# Tuning a nanobody against a bacterial response regulator

The starting design was a 118-residue nanobody that had no well-defined resting place on its target, a response regulator transcription factor from Pseudomonadota (the sequence may cover only one domain). All structures and binding changes described here came from computation, and none was observed in an experiment.

Target sequence: MCDPSLSPCLIGIVDDERAVRRGLSNLLKSAGYRTECFASGEALLESGPREGIAILILDIKLGGLDGFEVQRRLADSGTCMPVIFVSSYGDEAVRKRAMDAGAFAFRSKPIDVDALLDDIETILEARRSAG

Starting nanobody: QVQLVESGGGLVQPGGSLRLSCAASGFNIRYYPVNWYRQVPGQGLEWVTSISYDGYTTYADSVKGRFTVSRDNPKSTVSLQMNSLKPEDTGVYYCMAGLGFPGSPEHWGQGTQVTVSS

Modelled complex:
């Protein structure tokens, strides 16, 4: 179980926009997390096992495989972590699809920092409650 | 002791309504998405509805427009309002609080019977 008092939790970030990746990474590092960034879904899938990615922040609109396809391939491979989808388009159909696919949360860009941090802390609290 | 307990089931005529409740004790339900499933006679478990930790709801096509899920985190409960009930809604209804991925914590209730029959 990921515990910040033992070592910082690793959060994966998949977004094809460099400014978004840098902004999210800096934000999460300042909040006490480690981050690993991927410019594409393919880069994430090709990296092999990434020990300890506790949470994945996954952009839906990517230049190659879209975020839904990335999540599907992770699930098919047995790789399991909660996913927070992000999208420049916050229309309800996209949000519904994300939540139906089992996402923990869906956030529109520009990302509400407090909501994102609350999503992360809520996942970690649920894991602590399990024991 | 960690528990989820469903209540509110019963016998109702077609077109009727029931309100199910799922009460959590021993853990804080506010951190969990909650799902309702049903065991229909002769079938496996069928997903019915979900509510995220921050209140976003999704529904199976078979119940859209008839069922409404809601949460009351201070009371540590989730409710399922079931309207316009049909015989095919008959089954044992379970609530589950869990993150929904393998290896994650899941807390299941023991179920409550809903019977829709004339």
């Amino acid at each position: 179980m990921c515990d910040p008092s033992l070592s910082p939790c690793l959060i994966g970030i998949v977004d094809d926009e460099r400014a978004v990746r840098r902004g999210l990474s800096n934000l999460l590092k300042s909040a006490g997390y480690r981050t690993e960034c991927f410019a594409s879904g393919e880069a994430l899938l090709e990296s092999g096992p990434r020990e300890g990615i506790a949470i994945l922040i996954l952009d839906i609109k990517l230049g190659g495989l879209d975020g839904f396809e990335v999540q599907r391939r992770l699930a098919d491979s047995g790789t399991c972590m909660p996913v927070i989808f992000v999208s420049s388009y916050g229309d309800e159909a996209v949000r519904k699809r994300a939540m139906d696919a089992g996402a923990f949360a869906f956030r529109s860009k520009p990302i509400d920092v407090d909501a994102l941090l609350d999503d992360i802390e809520t996942i970690l609290e649920a894991r602590r409650s399990a024991g | 002791q960690v528990q989820l307990v469903e209540s509110g089931g019963g016998l109702v005529q077609p077109g009727g309504s029931l309100r199910l409740s799922c009460a959590a004790s021993g853990f804080n339900i506010r951190y969990y998405p909650v799902n309702w499933y049903r065991q229909v006679p002769g079938q496996g478990l069928e997903w019915v509805t979900s509510i995220s930790y921050d209140g976003y709801t999704t529904y199976a096509d078979s119940v859209k427009g008839r069922f409404t899920v809601s949460r009351d985190n201070p009371k540590s409960t989730v409710s399922l309002q079931m309207n316009s009930l049909k015989p095919e809604d008959t089954g044992v209804y379970y609530c589950m609080a869990g993150l929904g991925f393998p290896g994650s914590p899941e807390h299941w209730g023991q179920g409550t019977q809903v019977t829709v029959s004339s």

Residues are numbered sequentially along each chain, without an antibody numbering scheme. Each design was made from the running best and compared with it, beginning with the starting nanobody.

## Design 1: Tyr31 and Thr58

The nanobody received phenylalanine in place of Tyr31 in CDR1, its first binding loop, and glycine in place of Thr58 in CDR2. The predicted effect on binding was negative. Both substitutions removed a hydroxyl, and glycine also allows more backbone freedom. With no reliable pose before or after, the loss could not be traced to a contact, and the pair was dropped.

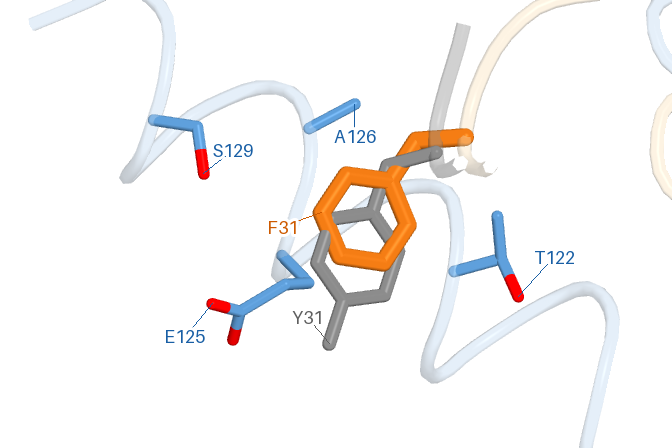
Phenylalanine in place of Tyr31, with the old side chain in gray, the new one in orange and the target's Thr122, Glu125, Ala126 and Ser129 in blue. These views use one predicted model apiece and draw its polar contacts as dashes; the description keeps to bonds found in a majority of the models.

## Design 2: Pro33, Tyr53 and Pro105

With isoleucine in place of Pro33, glycine in place of Tyr53 and isoleucine in place of Pro105, the nanobody was predicted to bind more loosely. CDR1 and CDR3 each gave up a stiffening proline, while CDR2 lost an aromatic ring. The placement stayed uncertain, so no single substitution could be blamed, and none was kept.

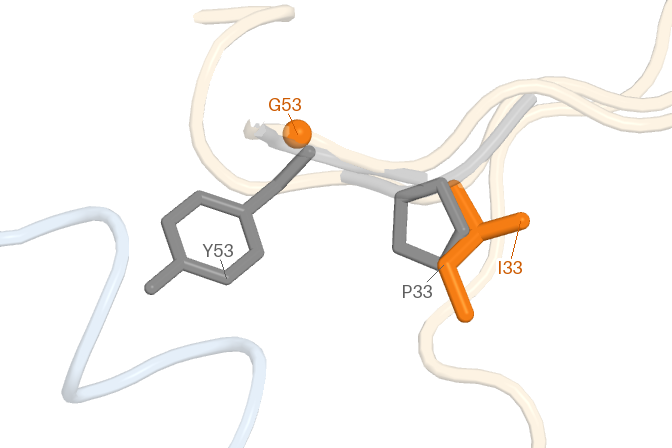
Glycine in place of Tyr53 and isoleucine in place of Pro33, with the old binder laid onto the new pose and no target residue near enough to draw.

## Design 3: Tyr32

For the nanobody carrying tryptophan in place of Tyr32, predicted association was about on par with the running best. Where the CDR1 tyrosine had no dependable contacts to read, the tryptophan lay against the target's Ala126, in a helix near the C-terminus, and Ala130 just beyond it. Alanines leave room for a broad ring, but that fit brought no clear gain here. The starting design remained the running best.

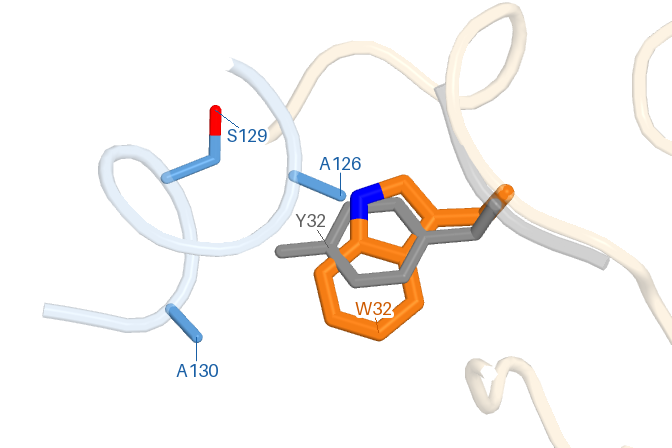
Tryptophan in place of Tyr32, shown with the target's Ala126, Ser129 and Ala130.

## Design 4: Tyr32 and Tyr56

Phenylalanine in place of Tyr32, together with aspartate in place of Tyr56, probably made a worse binder, according to the prediction. CDR1 lost a hydroxyl and CDR2 traded a ring for a short, charged side chain. No trustworthy pose emerged to explain the result, and both were set aside.

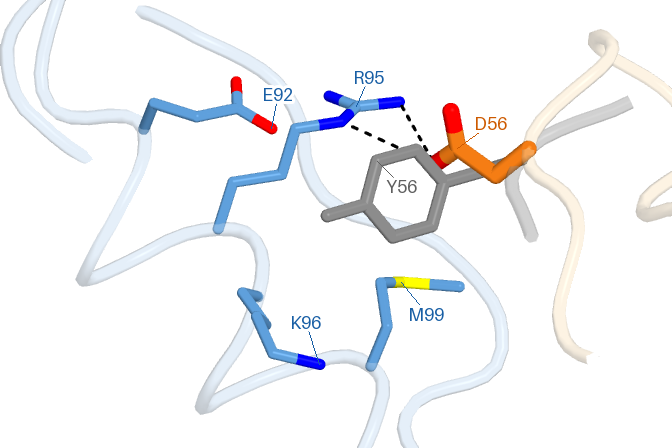
Aspartate in place of Tyr56, shown with the target's Glu92, Arg95, Lys96 and Met99.

## Design 5: Tyr56 and Pro105

Asparagine in place of Tyr56 and leucine in place of Pro105 amounted to a predicted reduction in affinity. Asparagine can form hydrogen bonds but offers far less packing surface than tyrosine, and leucine added a greasy side chain to CDR3. The nanobody still found no settled position, leaving the cause open and the running best unchanged.

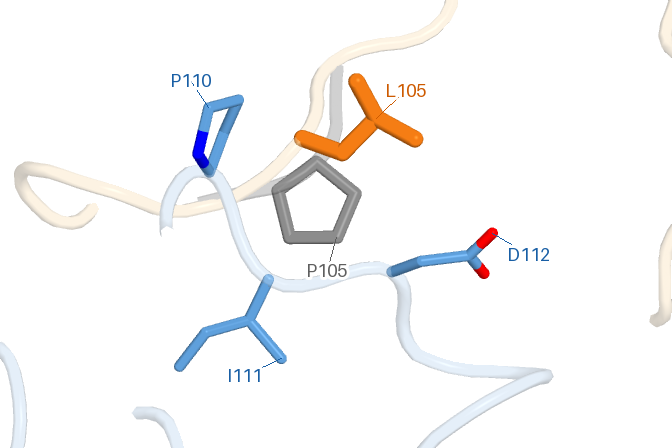
Leucine in place of Pro105, with the old binder laid onto the new pose and the target's Pro110, Ile111 and Asp112 drawn.

## Design 6: Tyr53 and Pro102

Methionine in place of Tyr53 and tryptophan in place of Pro102 had a negative effect on computed binding. A flat CDR2 ring became a flexible chain, and a compact CDR3 residue became a bulky one. There were no reliable contacts to show which mattered, and the design was discarded.

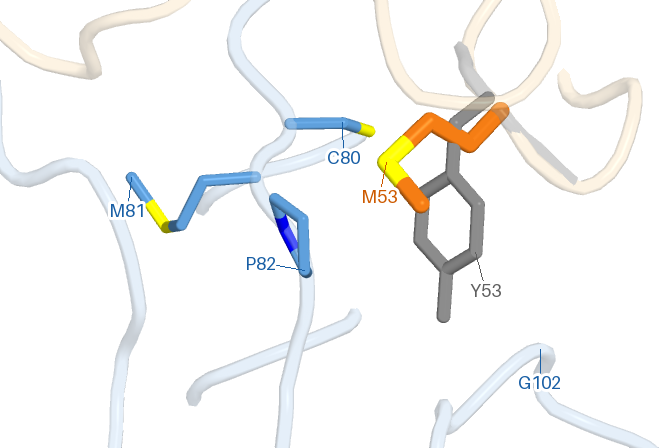
Methionine in place of Tyr53, with the old binder laid onto the new pose and the target's Cys80, Met81, Pro82 and Gly102 drawn.

## Design 7: Tyr56 and Pro102

Given methionine in place of Tyr56 and isoleucine in place of Pro102, the nanobody was expected to hold the target less tightly. Its pose remained unresolved, and the pair was not kept. Aspartate, asparagine and methionine at position 56 had now all appeared in losing designs. That hinted at a use for the tyrosine, although each had come with another substitution.

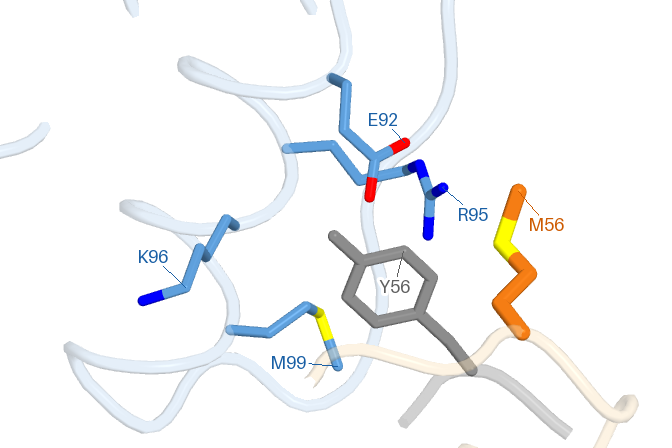
Methionine in place of Tyr56, shown with the target's Glu92, Arg95, Lys96 and Met99.

## Design 8: Ser52 and Asp54

With phenylalanine in place of Ser52 and threonine in place of Asp54, modelled association was disfavored relative to the running best. CDR2 gained bulk and lost a negative charge. Either might have been costly, but the placement was too uncertain to tell, and both were dropped.

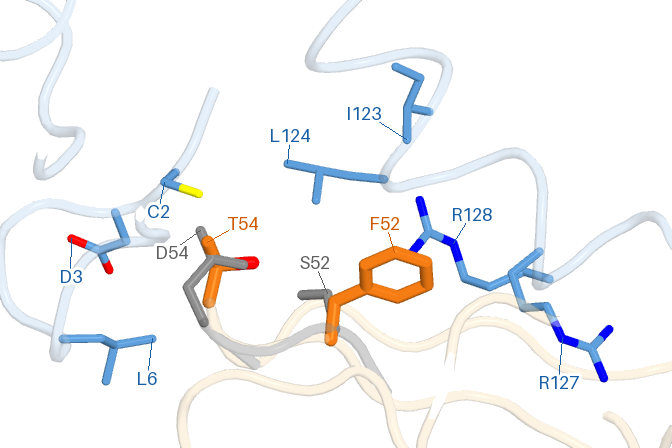
Phenylalanine in place of Ser52 and threonine in place of Asp54, with the old binder laid onto the new pose and target residues including Leu6, Ile123, Leu124 and Arg127 drawn.

## Design 9: Ser52 and Leu99

Histidine in place of Ser52 and valine in place of Leu99 gave what was predicted to be a poorer binder. The first put a ring into CDR2, and the second shortened a hydrophobic side chain in CDR3. Again there was no firm interface to interpret, so the starting design stayed in place with the loss unexplained.

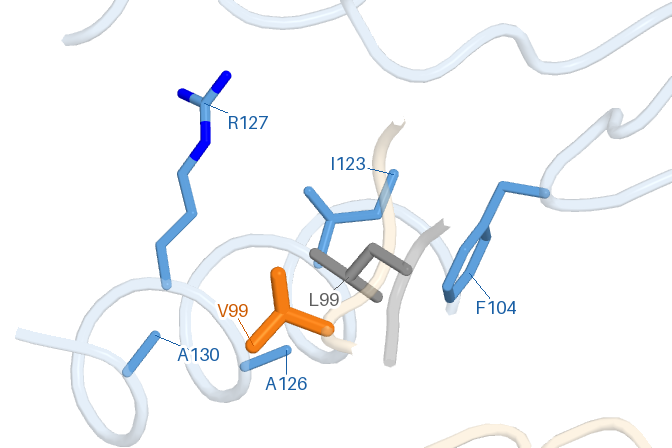
Valine in place of Leu99, shown with the target's Phe104, Ile123, Ala126, Arg127 and Ala130.

## Design 10: Asp54

Arginine in place of Asp54 was an affinity-reducing change in the prediction. Because this CDR2 substitution came alone, the loss belonged to it. Reversing the charge and lengthening the side chain may have suited the target poorly, though neither version had a pose firm enough to identify a partner. The aspartate was retained.

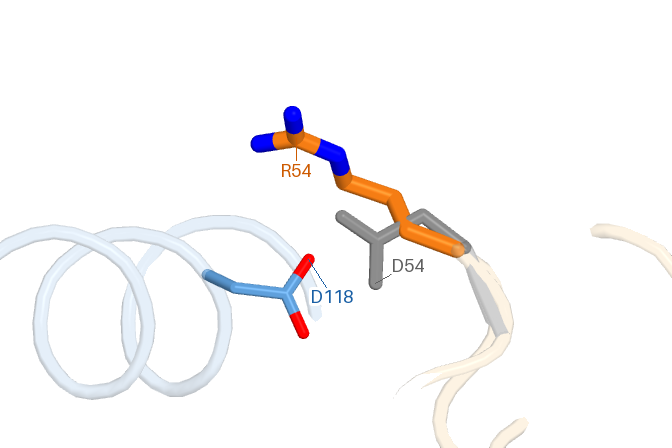
Arginine in place of Asp54, with the old binder laid onto the new pose and the target's Asp118 drawn.

## Design 11: Tyr32 and Tyr53

The predicted effect of histidine in place of Tyr32 and phenylalanine in place of Tyr53 was negative. Both positions kept an aromatic ring but lost the tyrosine hydroxyl. With the nanobody's position still in doubt, no particular hydrogen bond could be held responsible, and neither substitution was carried forward.

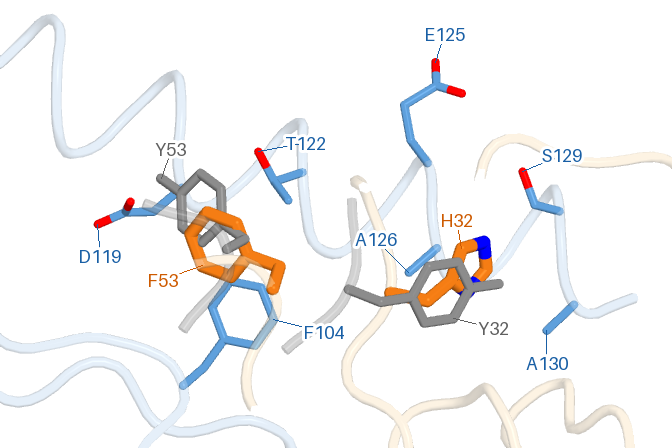
Histidine in place of Tyr32 and phenylalanine in place of Tyr53, shown with target residues including Phe104, Asp119, Thr122 and Ala126.

## Design 12: Phe27, Phe101 and Pro105

With leucine in place of Phe27, aspartate in place of Phe101 and aspartate in place of Pro105, the nanobody was predicted to bind far more tightly. A well-defined pose replaced the uncertain one. In CDR3, Asp101 nestled against the target's loop residues Cys80, Met81 and Pro82 and formed a salt bridge with Arg127 on the C-terminal helix. The nanobody's Asp105 paired with the same arginine, while its Leu27 in CDR1 made no lasting contact.

Arginine's charged end can engage more than one carboxylate, so the aspartates plausibly anchored CDR3 in a way that phenylalanine and proline could not. The substitutions came together, however, and Leu27 could have helped indirectly. All were carried into the new running best.

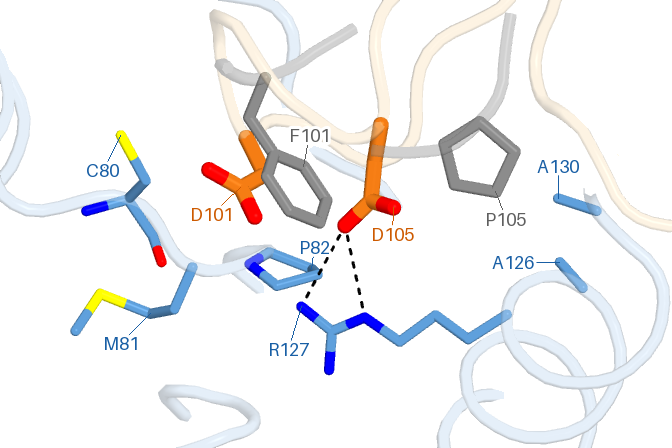
Aspartates in place of Phe101 and Pro105, shown with the target's Cys80, Met81, Pro82, Ala126, Arg127 and Ala130.

## Design 13: Tyr31, Tyr32 and Ser52

For the nanobody carrying aspartate in place of Tyr31, lysine in place of Tyr32 and arginine in place of Ser52, predicted association was strongly disfavored. In the running best, Tyr31 had rested on the target's Thr122, Glu125 and Ala126, and Tyr32 on Ala126, while Ser52 only grazed the target's Met99. After the substitutions, the defined pose was gone.

Charged side chains were probably poor replacements for rings covering a helix face. An aspartate near the target's Glu125 could have been repelled, and arginine may have crowded its Met99. These possibilities could not be separated, and the design was dropped.

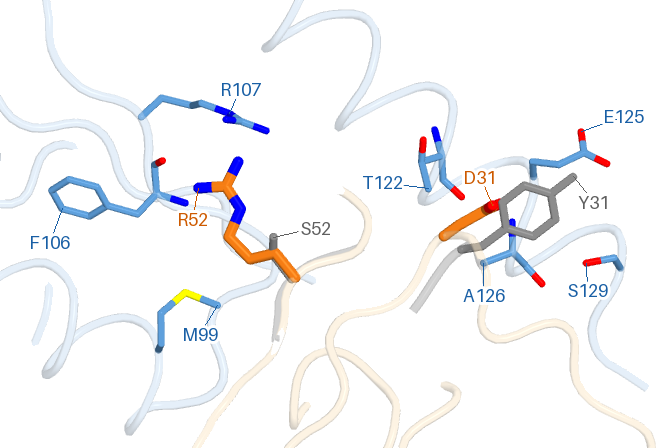
Aspartate in place of Tyr31 and arginine in place of Ser52, with the variant laid onto the earlier design's pose and target residues including Met99, Thr122, Glu125 and Ala126 drawn.

## Design 14: Thr58, Asp101 and Asp105

Arginine in place of Thr58, phenylalanine in place of Asp101 and proline in place of Asp105 made a much worse binder by prediction. The nanobody no longer settled anywhere reliably. Restoring the original CDR3 removed the carboxylates that had paired with the target's Arg127. Since Leu27 was still present, the result fitted the idea that the aspartates mattered.

It was not a clean test, though. The nanobody's Thr58 had lain against the target's Arg95 and Lys96, and adding a positive charge there could also have hurt. The running best kept its threonine and aspartates.

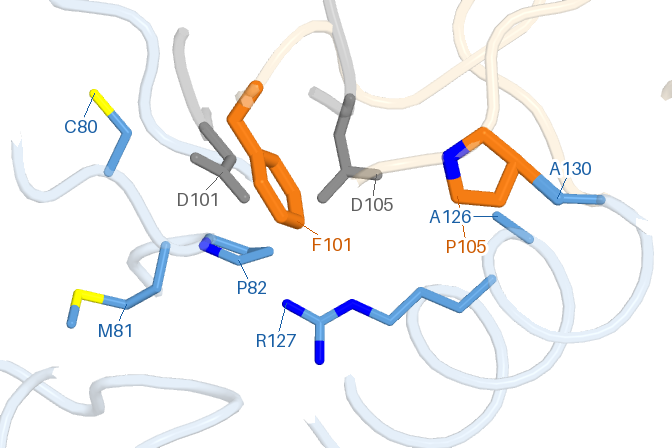
Phenylalanine in place of Asp101 and proline in place of Asp105, shown with the target's Cys80, Met81, Pro82, Ala126, Arg127 and Ala130.

## Design 15: Asn35 and Ser52

Threonine in place of Asn35 and asparagine in place of Ser52 produced a large drop in predicted affinity. The original residues, in CDR1 and CDR2 respectively, had only brushed the target's Met99, yet the variant lost its defined pose. Such light contacts did not explain so large a change, and the residues may instead have supported the shape of the loops. Both substitutions were rejected.

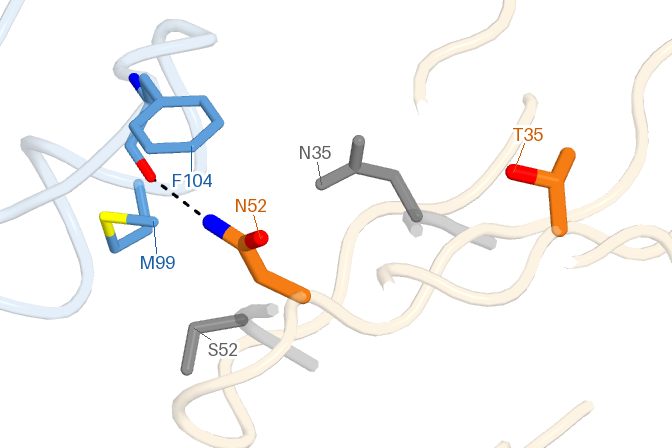
Threonine in place of Asn35 and asparagine in place of Ser52, shown with the target's Met99 and Phe104.

## Design 16: Pro33

Isoleucine in place of Pro33 had a strongly positive effect on predicted binding. Both the old and new CDR1 residues pressed against the target's Phe104, a loop residue. The larger, branched isoleucine may have fitted that ring more snugly, or removing proline may have let the backbone adjust. The contacts alone did not account for the gain, especially as the nanobody's Trp47 lost touch with the target's Asp100, and its Thr58 with the target's Lys96.

This became the running best. The same isoleucine had appeared in the losing design 2, alongside other substitutions and without the CDR3 aspartates, which showed how a group result could hide a useful change.

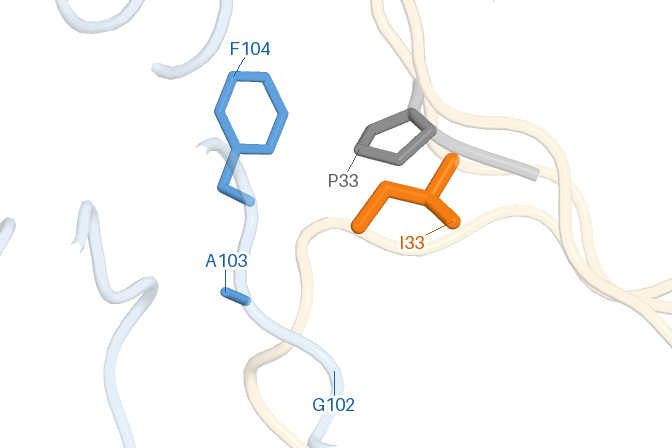
Isoleucine in place of Pro33, shown with the target's Gly102, Ala103 and Phe104.

## Design 17: Tyr32 and Tyr59

With tryptophan in place of Tyr32 and leucine in place of Tyr59, the nanobody was predicted to bind more tightly. Tyr32 had leaned on the target's Ala126 and hydrogen-bonded to its backbone. Tryptophan gave up that bond but spread across both Ala126 and Ala130. In CDR2, Tyr59 had made no consistent contact, whereas leucine lightly touched the target's Lys96.

Broader nonpolar coverage may have outweighed the lost hydrogen bond. Yet tryptophan alone had been about neutral in design 3, so the gain could have depended on the intervening changes or on Leu59. Both substitutions were kept.

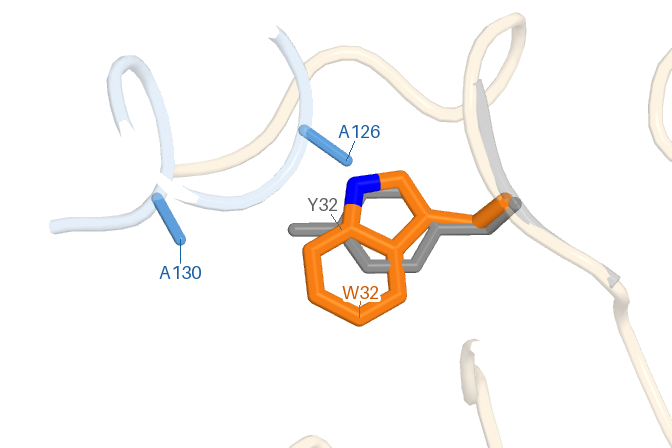
Tryptophan in place of Tyr32, shown with the target's Ala126 and Ala130.

## The overall best and what the target wants

Design 17 was the overall best, with a confidently modelled interface and far better predicted binding than the start. It carried Leu27, Trp32, Ile33, Leu59, Asp101 and Asp105.

Final nanobody: QVQLVESGGGLVQPGGSLRLSCAASGLNIRYWIVNWYRQVPGQGLEWVTSISYDGYTTLADSVKGRFTVSRDNPKSTVSLQMNSLKPEDTGVYYCMAGLGDPGSDEHWGQGTQVTVSS

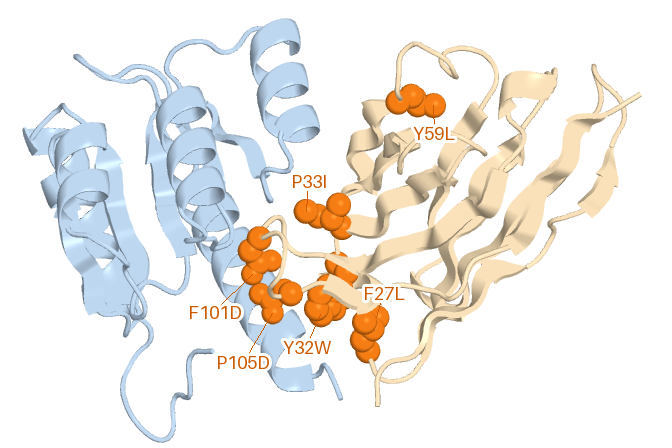
The whole final complex, with the target in pale blue, the nanobody in pale orange and the side chains that differ from the start as orange spheres.

The predictions favored an acidic CDR3, with the nanobody's Asp101 and Asp105 paired with the target's Arg127. Next to that anchor, its Asp101 lay along the target's Cys80–Pro82 loop, and its Pro102 touched Cys80.

They also favored nonpolar and aromatic cover for the target's Phe104 and C-terminal helix. The nanobody's Ile33, the only gain isolated to one substitution, met Phe104, as did its Tyr53 and Leu99. The target's Ala126 was covered by the nanobody's Tyr31, Trp32 and Leu99, and Ala130 by its Trp32 and framework Val2.

CDR2 supplied polar partners that were present from the start. Its Tyr53 hydrogen-bonded to the target's Asp119, and its Asp54 formed a salt bridge with the target's Arg107, a possible reason why arginine fared poorly at position 54. Its Tyr56 hydrogen-bonded to the target's Glu92 and lay against Arg95 and Met99, while its Thr58 rested on the target's Met99 and Asp100.

On the nanobody side, the predictions argued against reversing the charge at position 54. More tentatively, since these substitutions came in groups, they disfavored removing the CDR3 aspartates, placing charges at positions 31 and 32, enlarging Ser52 and replacing the tyrosines at positions 53 and 56.